The target is a bacterial BrnT family toxin: MISWSRPCTFAAVHITGFHWDEGNINKSPEKHNVENWECEQIFFNEPLIILDDPKHSLTEKRWAVFGKTEAYRLIIVIFTKRGKLLRVISAIDMNQKERQFYEKNG

The starting binder is a nanobody, numbered sequentially along its chain: EVQLVESGGGVVQPGGSLRLSCVASRITDLSIAMAWYRQTPGNQRDWLATILSSGSAGYADSVKGRFTVSRDNAKNTVYLQMNSLRPEDTALYYCRDKISNYWGQGTLVTVSS

The two are predicted to dock like this:
């Protein structure tokens, strides 16, 4: 079970782009059937719920974003920052509890 | 206020093509995320396509393979190339800035049978 903590400051106006390389470009599409453009798209659709991901290692800070695509697919994207770019670590469809959380708090 | 102006709509026969343009005002650059929607009377606006400044694009299933979104950042313009048009594509077409959430005025496309 992942433990989430309260959000950092985030605004879509400050996104300059996304960092994709061989390490992440095929990961979410192949593993969870979430396309890279779906991961990108949710950052530009409201509501967004962003939580710290205190799960593990101190090597690189991570966040979770709960959001929706324009086609109303509800997903969670785990991401980190590389300078001004966002780097997607993983993405997955929300389960029932996560959808209820998103709908209540969004 | 962001100002977006769509153009390129018109009357076309089924199977035809049109290219729509959406020009941002010369004072305001295109945002990182721009999108196209359409609306028929009595219905909600339907999402068609989104394009990011990188060129990354996503499409609604109903238009995938027939419509292509593109952007020219130097001209502050987003395009929607519409091919293999069908009567059900008849609608008012809108450009939207996903950062400011401003909409253009729309351009009418009529596909006459």
């Amino acid at each position: 079970m992942i433990s989430w903590s309260r959000p950092c400051t985030f605004a879509a106006v400050h996104i300059t782009g996304f960092h994709w390389d061989e390490g992440n470009i095929n990961k979410s599409p192949e593993k969870h059937n979430v396309e890279n453009w779906e991961c990108e798209q949710i950052f530009f659709n409201e509501p967004l719920i962003i939580l710290d991901d205190p799960k593990h290692s101190l090597t690189e800070k991570r966040w979770a974003v709960f959001g929706k695509t324009e086609a109303y697919r509800l997903i969670i994207v785990i991401f980190t920052k590389r300078g001004k770019l966002l780097r997607v670590i993983s993405a997955i469809d929300m389960n029932q509890k996560e959808r209820q959380f998103y709908e209540k708090n969004g | 206020e962001v100002q977006l102006v769509e153009s390129g709509g018109g009357v076309v026969q089924p199977g035809g093509s049109l290219r729509l343009s959406c020009v941002a005002s010369r004072i305001t650059d295109l945002s990182i995320a721009m999108a196209w929607y359409r609306q028929t009377p009595g219905n909600q606006r339907d999402w068609l396509a989104t394009i990011l400044s990188s060129g990354s694009a996503g499409y609604a299933d109903s238009v995938k393979g027939r419509f292509t979104v593109s952007r020219d950042n130097a001209k502050n313009t987003v395009y929607l190339q519409m091919n293999s048009l069908r009567p059900e594509d008849t609608a008012l077409y809108y450009c939207r800035d996903k950062i400011s959430n401003y909409w253009g005025q729309g351009t009418l496309v009529t596909v006459s049978s």

All structures and binding changes here come from a computational model that judges predicted interfaces, not from measurement.

The first trial makes the binder replacements S56→N and K98→R. S56, in CDR2, hydrogen-bonds to target E40. K98, in CDR3, lies against target F44, hydrogen-bonds to N45 and forms a salt bridge with E70. The predicted effect on binding is a large reduction, and the model cannot place the binder with confidence. Arginine keeps the charge, but its broad, flat tip may not fit where lysine's does.

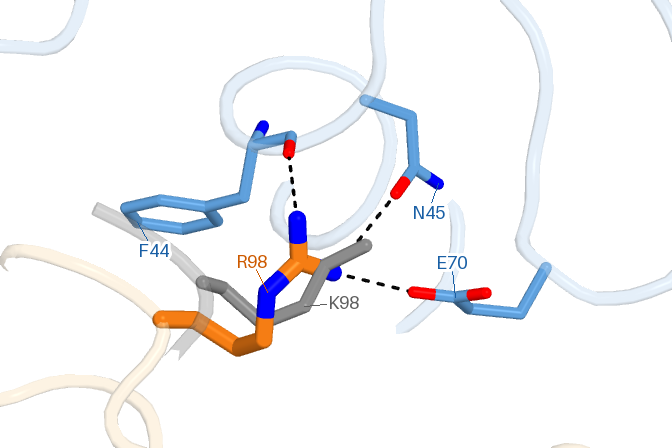
K98→R beside target F44, N45 and E70, with the old side chain gray, the new one orange and target residues blue. Here and below, any dashes link polar atoms that lie close in one sampled model; only those that persist from model to model count as bonds in the text.

Trial 2 pairs T50→S with I99→E. T50, in CDR2, hydrogen-bonds to target Q41, while I99, in CDR3, rests on target A12 and F44. Swapped into the running best, the pair severely impairs predicted binding and leaves no reliable pose. Serine keeps the hydroxyl, so I suspect the glutamate, which would bring a charge onto a nonpolar patch.

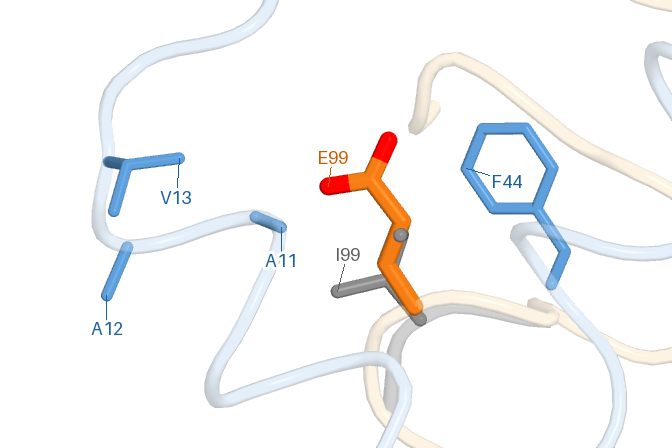
I99→E with target A11, A12, V13 and F44.

Trial 3 tries G58→I and I99→L. G58, in CDR2, only grazes target W37, and I99 covers target A12 and F44. Given these replacements, the model expects greatly diminished binding and settles on no arrangement. Leucine stays hydrophobic but moves the branch point, and isoleucine adds bulk where there was no side chain, so either could spoil the fit.

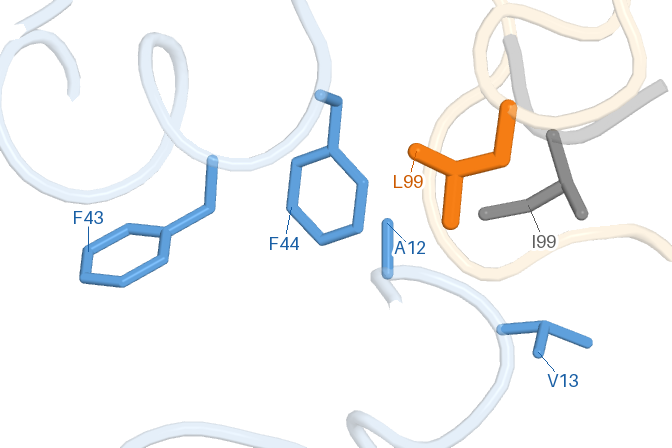
I99→L, laid onto the earlier design's pose, with target A12, V13, F43 and F44.

Trial 4 combines T50→R, at the hydrogen bond to target Q41, with L52→F, where the CDR2 leucine sits against target F18, E40 and F44. The predicted change in binding is a steep decrease, with no trustworthy complex. Both side chains grow, plausibly crowding the target helix that carries E40, Q41 and F44.

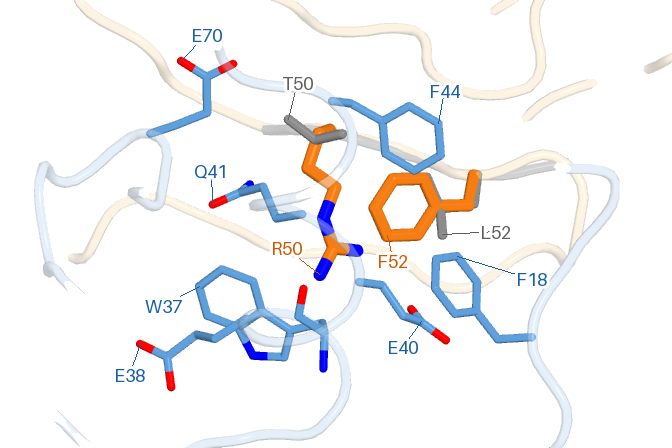
L52→F and T50→R, laid onto the earlier design's pose, with target F18, W37, E38, E40, Q41, F44 and E70.

Trial 5 makes I32→L and Y59→F. I32, in CDR1, contacts target I15, T16 and F44, while Y59, in CDR2, just brushes target W37. With these in place, the binder is predicted to fall far short of the running best, and its position becomes uncertain. Both replacements are conservative, and the contacts offer no clear explanation.

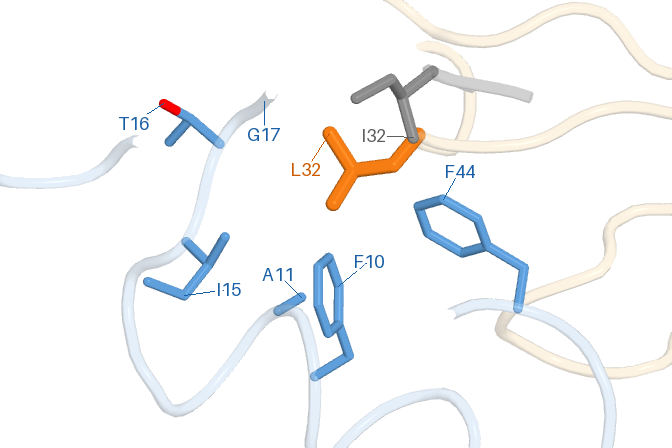
I32→L with target F10, A11, I15, T16, G17 and F44.

Trial 6 brings G58→S, at the edge of target W37, together with I99→T, over target A12 and F44. The pair badly compromises predicted affinity, and no dependable pose emerges. Threonine branches like isoleucine but is shorter and more polar, so it may cover F44 poorly; the loss of glycine could also matter.

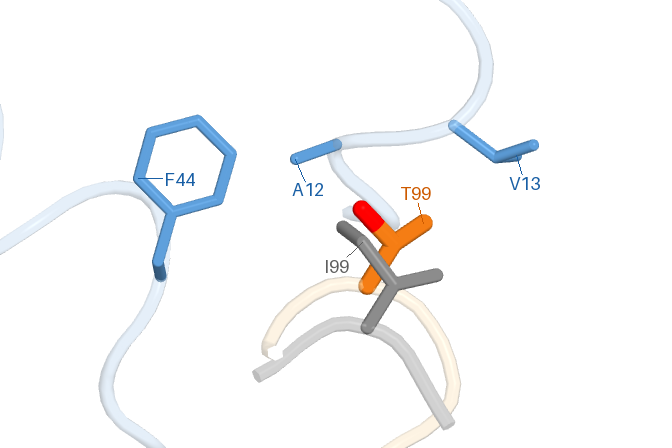
I99→T with target A12, V13 and F44.

Trial 7 tests Y59→M and K98→F. Y59 hardly reaches target W37, whereas K98 engages target F44, N45 and E70. Judged against the running best, the computed effect is a large reduction, without a credible docking. Phenylalanine can make neither the hydrogen bond nor the salt bridge, which seems the likelier cause.

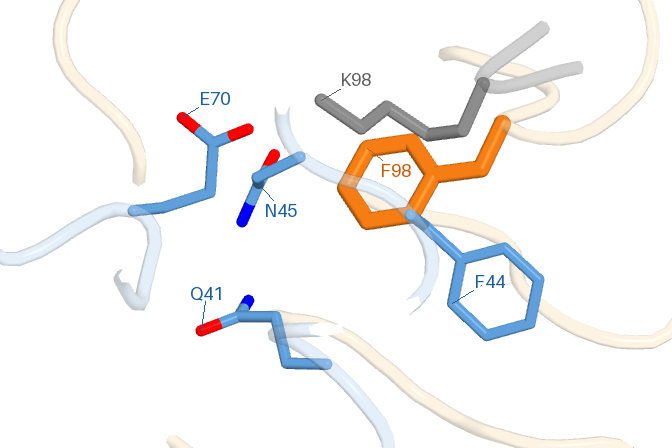
K98→F with target Q41, F44, N45 and E70.

Trial 8 joins L52→V to I99→T. Both old residues lie on target F44, with L52 also reaching target F18 and E40, and I99 reaching A12. Introduced into the running best, the replacements sharply impair modelled binding, and the pose is unresolved. Shortening both side chains probably leaves too little nonpolar surface against F44.

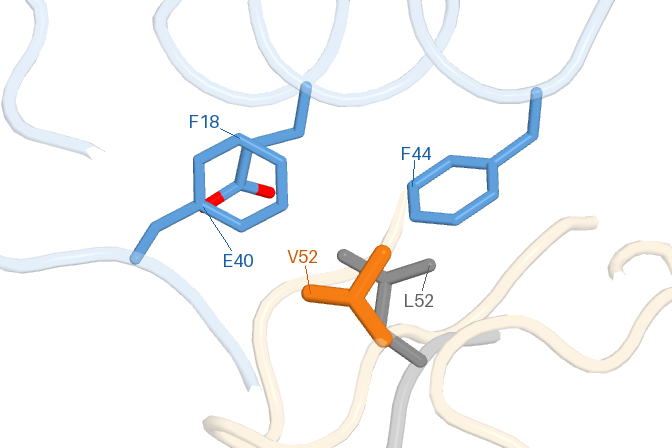
L52→V with target F18, E40 and F44.

Trial 9 makes L52→I and S54→K, both in CDR2. L52 touches target F18, E40 and F44, and S54 has no persistent partner. The model expects improved binding, so this becomes the running best. I52 keeps the leucine's contacts and adds target Q41, while K54 still holds nothing steadily. The differently branched side chain may fit the helix better, though lysine could contribute through longer-range attraction to the target's acidic residues.

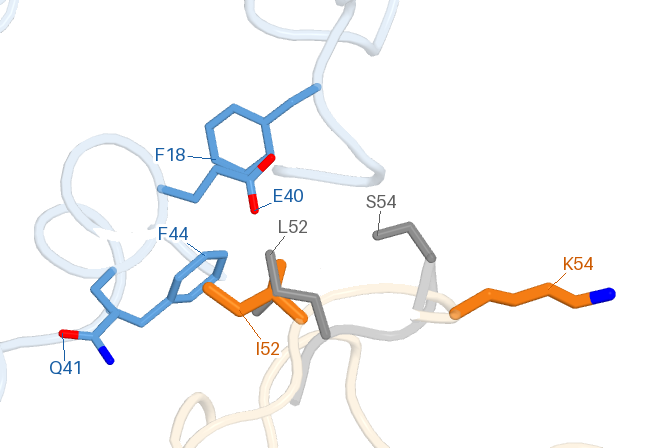
L52→I and S54→K with target F18, E40, Q41 and F44.

Trial 10 applies G58→Y and I99→L to that design. G58 skims target W37, and I99 sits on target A12 and F44. Predicted binding decreases heavily, and the model finds no secure placement. There may be no room for a ring beside W37, but the leucine, shared with trial 3, remains equally suspect.

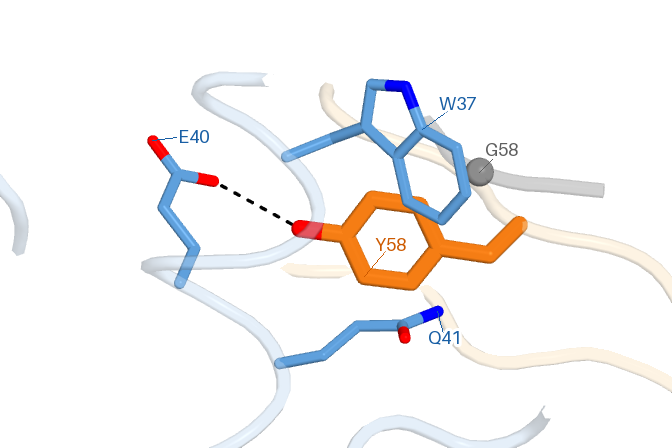
G58→Y with target W37, E40 and Q41.

Trial 11 tries A33→L in CDR1 and I99→M. Both old residues contact target F44, and I99 also meets A12. With the pair in place, the binder roughly matches the running best in the prediction, and neither replacement is kept. The pose shifts: L33 touches target E40, Q41 and F44, and M99 touches T16 and F44. Binder I32 trades target I15 and T16 for G17 and F18, binder T50 gains target W37, and binder I52 loses target F18. Gains and losses appear to cancel, with F44 still covered by hydrophobic side chains.

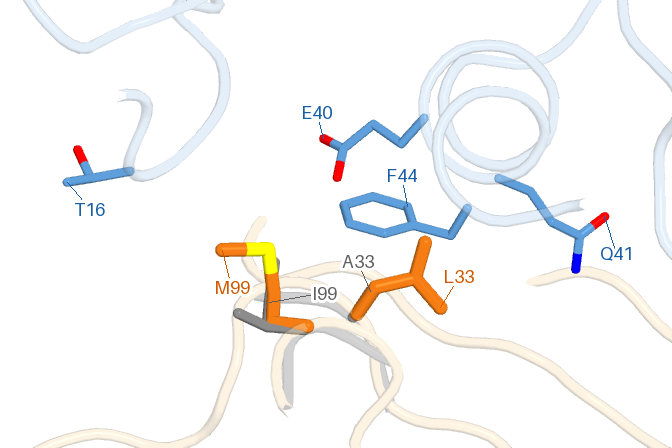
I99→M and A33→L with target T16, E40, Q41 and F44, the old binder laid onto the new pose.

Trial 12 makes I52→L and S53→A in CDR2. I52 contacts target F18, E40, Q41 and F44, and S53 lightly touches target G17. The pair compromises predicted affinity and is dropped. L52 no longer reaches Q41, and A53 has no stable contact. Since K54 is still present, this hints that isoleucine helped in trial 9, although the lost serine hydroxyl clouds the comparison.

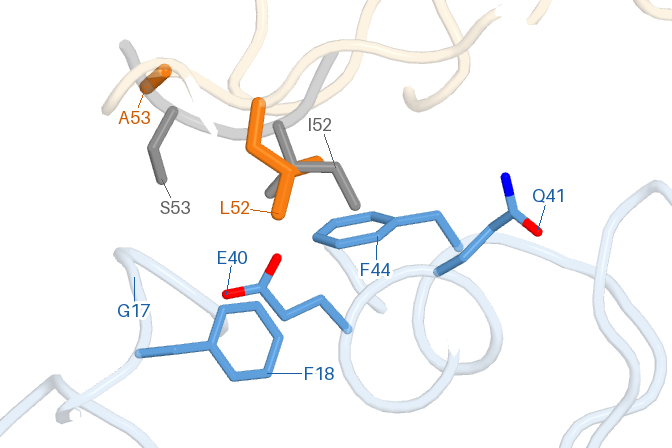
I52→L and S53→A with target G17, F18, E40, Q41 and F44.

Trial 13 combines T50→R and K98→R. In the running best, T50 only just reaches target Q41 and E70, while K98 holds target F44, N45 and E70. The effect on predicted binding is a large reduction, with no convincing pose. A nearby glutamate might seem to invite arginine, but two bulky cations may crowd and repel each other here.

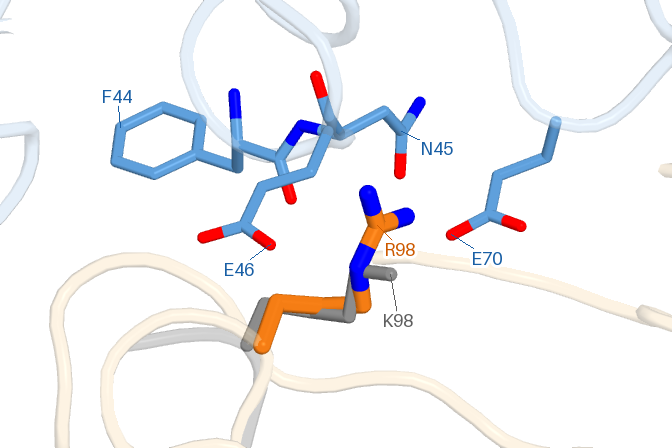
K98→R, laid onto the earlier design's pose, with target F44, N45, E46 and E70.

Trial 14 tests I32→Q and Y59→K. I32 lies against target I15, T16 and F44, and Y59 grazes target W37. Swapped in, the pair leaves modelled binding about the same, so the running best stands. Q32 gives up F44 but stays against I15 and hydrogen-bonds to the backbone of I15 and T16, while K59 remains marginal. Binder S56 gains a backbone hydrogen bond to target E40, and binder I52 loses target Q41. Polar bonds to this target loop can apparently stand in for hydrophobic packing.

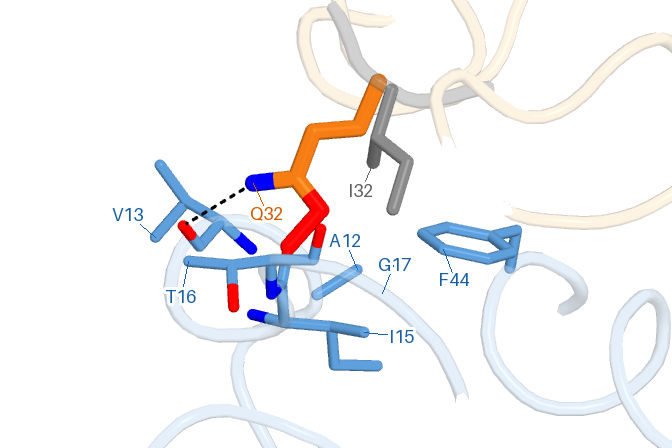
I32→Q with target A12, V13, I15, T16, G17 and F44.

Trial 15 makes I32→F and I52→F. I32 meets target I15, T16 and F44, and I52 meets target F18, E40, Q41 and F44. Given both, the model expects much weaker binding and cannot seat the binder reliably. Rigid rings are probably too large for these sites flanking F44.

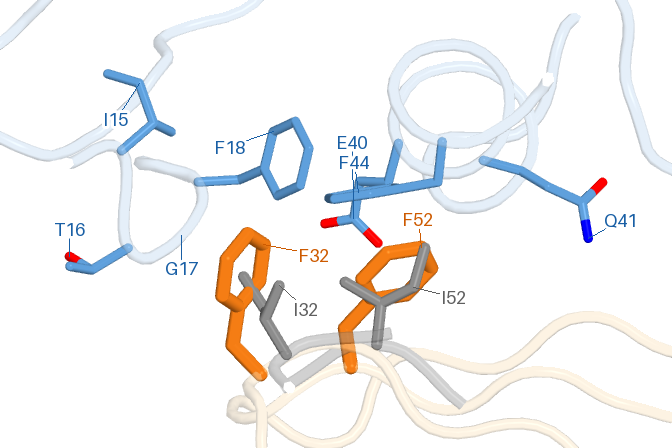
I52→F and I32→F with target I15, T16, G17, F18, E40, Q41 and F44.

Trial 16 pairs T50→V with K98→R. T50 sits loosely by target Q41 and E70, and K98 works against target F44, N45 and E70. The computed change in binding is a large decrease, and the pose is indeterminate. Valine keeps threonine's shape but loses its hydroxyl. K98→R has now fared badly with three different partners, suggesting that positive charge alone is not enough there.

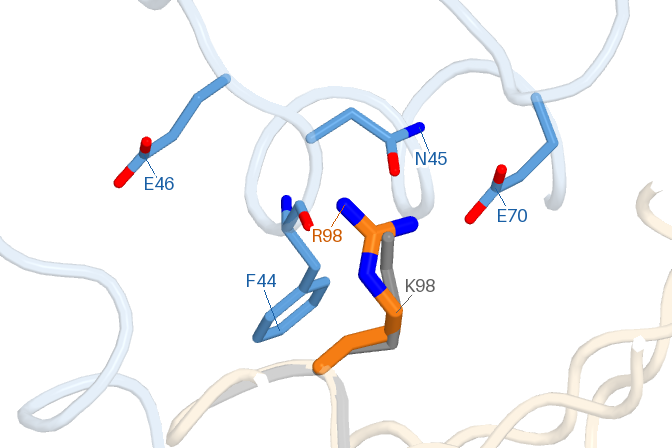
K98→R, laid onto the earlier design's pose, with target F44, N45, E46 and E70.

Trial 17 makes D29→E and I32→T in CDR1. D29 has no lasting target contact, while I32 rests on target I15, T16 and F44. With these in place, the binder is predicted to outperform the running best, and replaces it. E29 stays clear of the target, but T32 hydrogen-bonds to the I15 backbone while still touching T16 and F44. Elsewhere, binder K54 forms a backbone-to-backbone hydrogen bond with target F18, binder W47 gains target Q41, and binder S56 gains target W37. Binder I52 loses target Q41, so that contact looks dispensable. Threonine's blend of hydroxyl and methyl is a plausible reason for the gain, though it is not tested alone.

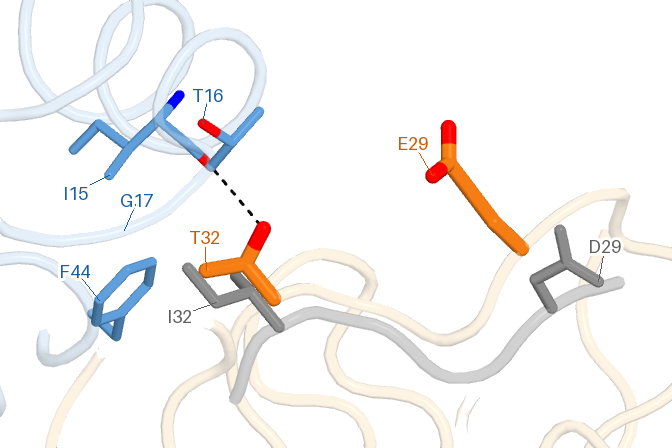
I32→T and D29→E with target I15, T16, G17 and F44.

Trial 18 tries A33→N and S56→N. A33 touches target F44, while S56 lies against target W37 and hydrogen-bonds to target E40 through both side chain and backbone. The pair boosts predicted affinity and is carried forward. The pose shifts, with N33 now hydrogen-bonding to E40 and N56 to the W37 backbone. Binder A57 adds a backbone hydrogen bond to W37, and binder I52 gains target N36 and W37, while binder T32 loses its hold on target I15, T16 and F44. A firmer grip on the helix seems to outweigh the lost loop contacts. S56→N also featured in trial 1, so its value may depend on its company.

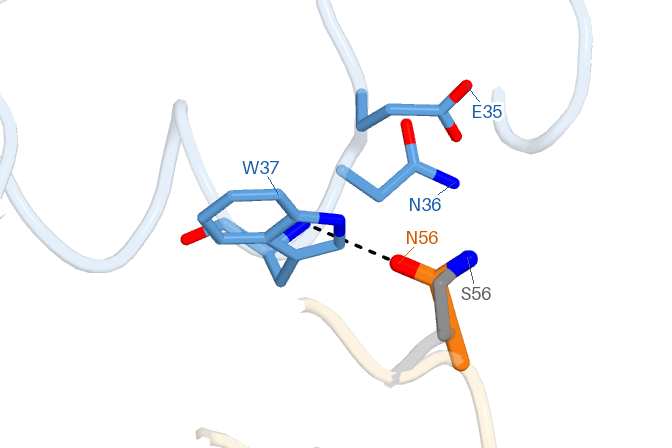
S56→N with target E35, N36 and W37, the old binder laid onto the new pose.

Trial 19 makes G58→S and K98→P. G58 just skirts target W37, and K98 lies on target F44 and forms a salt bridge with E70. The predicted effect is a large reduction in binding, with no well-defined complex. Proline removes the charge and constrains the CDR3 backbone, which could account for this without any help from the serine.

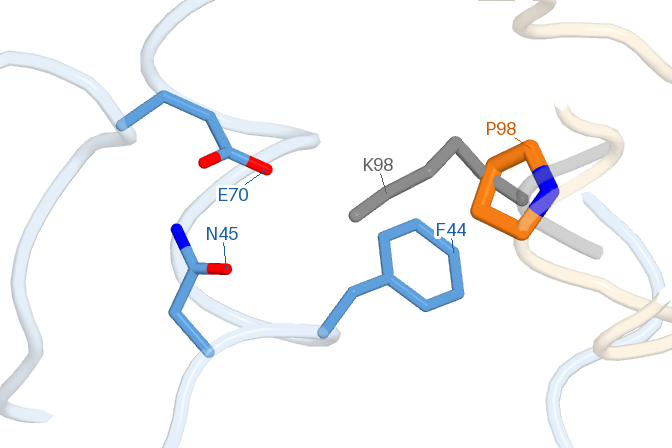
K98→P, laid onto the earlier design's pose, with target F44, N45 and E70.

The best design overall comes from trial 18 and carries D29→E, I32→T, A33→N, L52→I, S54→K and S56→N. It has a confidently modelled interface and is predicted to bind far better than the starting nanobody. Its sequence is: EVQLVESGGGVVQPGGSLRLSCVASRITELSTNMAWYRQTPGNQRDWLATIISKGNAGYADSVKGRFTVSRDNAKNTVYLQMNSLRPEDTALYYCRDKISNYWGQGTLVTVSS

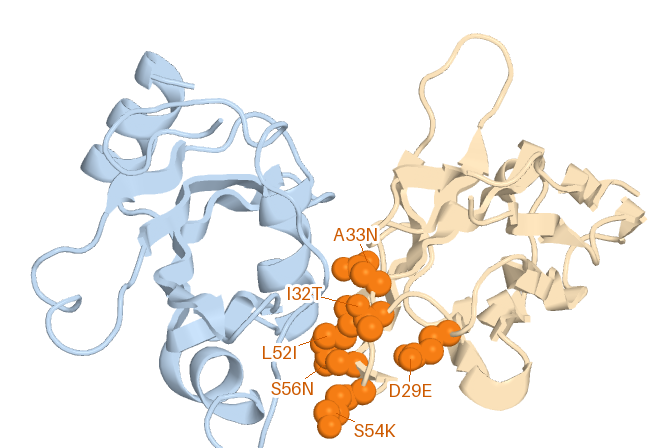
The whole final complex, with the target pale blue, the binder pale orange and side chains that differ from the start as orange spheres.

The predictions favor a binder that grips the target helix from N36 to F44 and anchors on the loop residue E70. They favor lysine at binder 98, lying across F44 and pairing with E70, backed by framework Y37 hydrogen-bonding to E70 and framework W47 against target W37 and E70. Binder 99 suits a hydrophobic side chain over target F44 and T16: isoleucine, or methionine in one pairing. Binder 52 suits isoleucine against target N36, W37 and E40. Modest polar side chains complete the grip, with T50 bonding to target Q41, N33 to target E40 and N56 to the backbone of target W37, helped by the backbone of binder A57. Binder 32 accepts polar residues when it faces the target's I15–T16 loop, although the final pose does without that contact.

The predictions disfavor replacing K98, even with arginine, replacing T50 or G58, putting phenylalanine at 32 or 52, and using leucine, threonine or glutamate at 99. Every trial changes two residues, so these preferences are inferences from pairs. They are strongest where the same position gives the same result with different partners.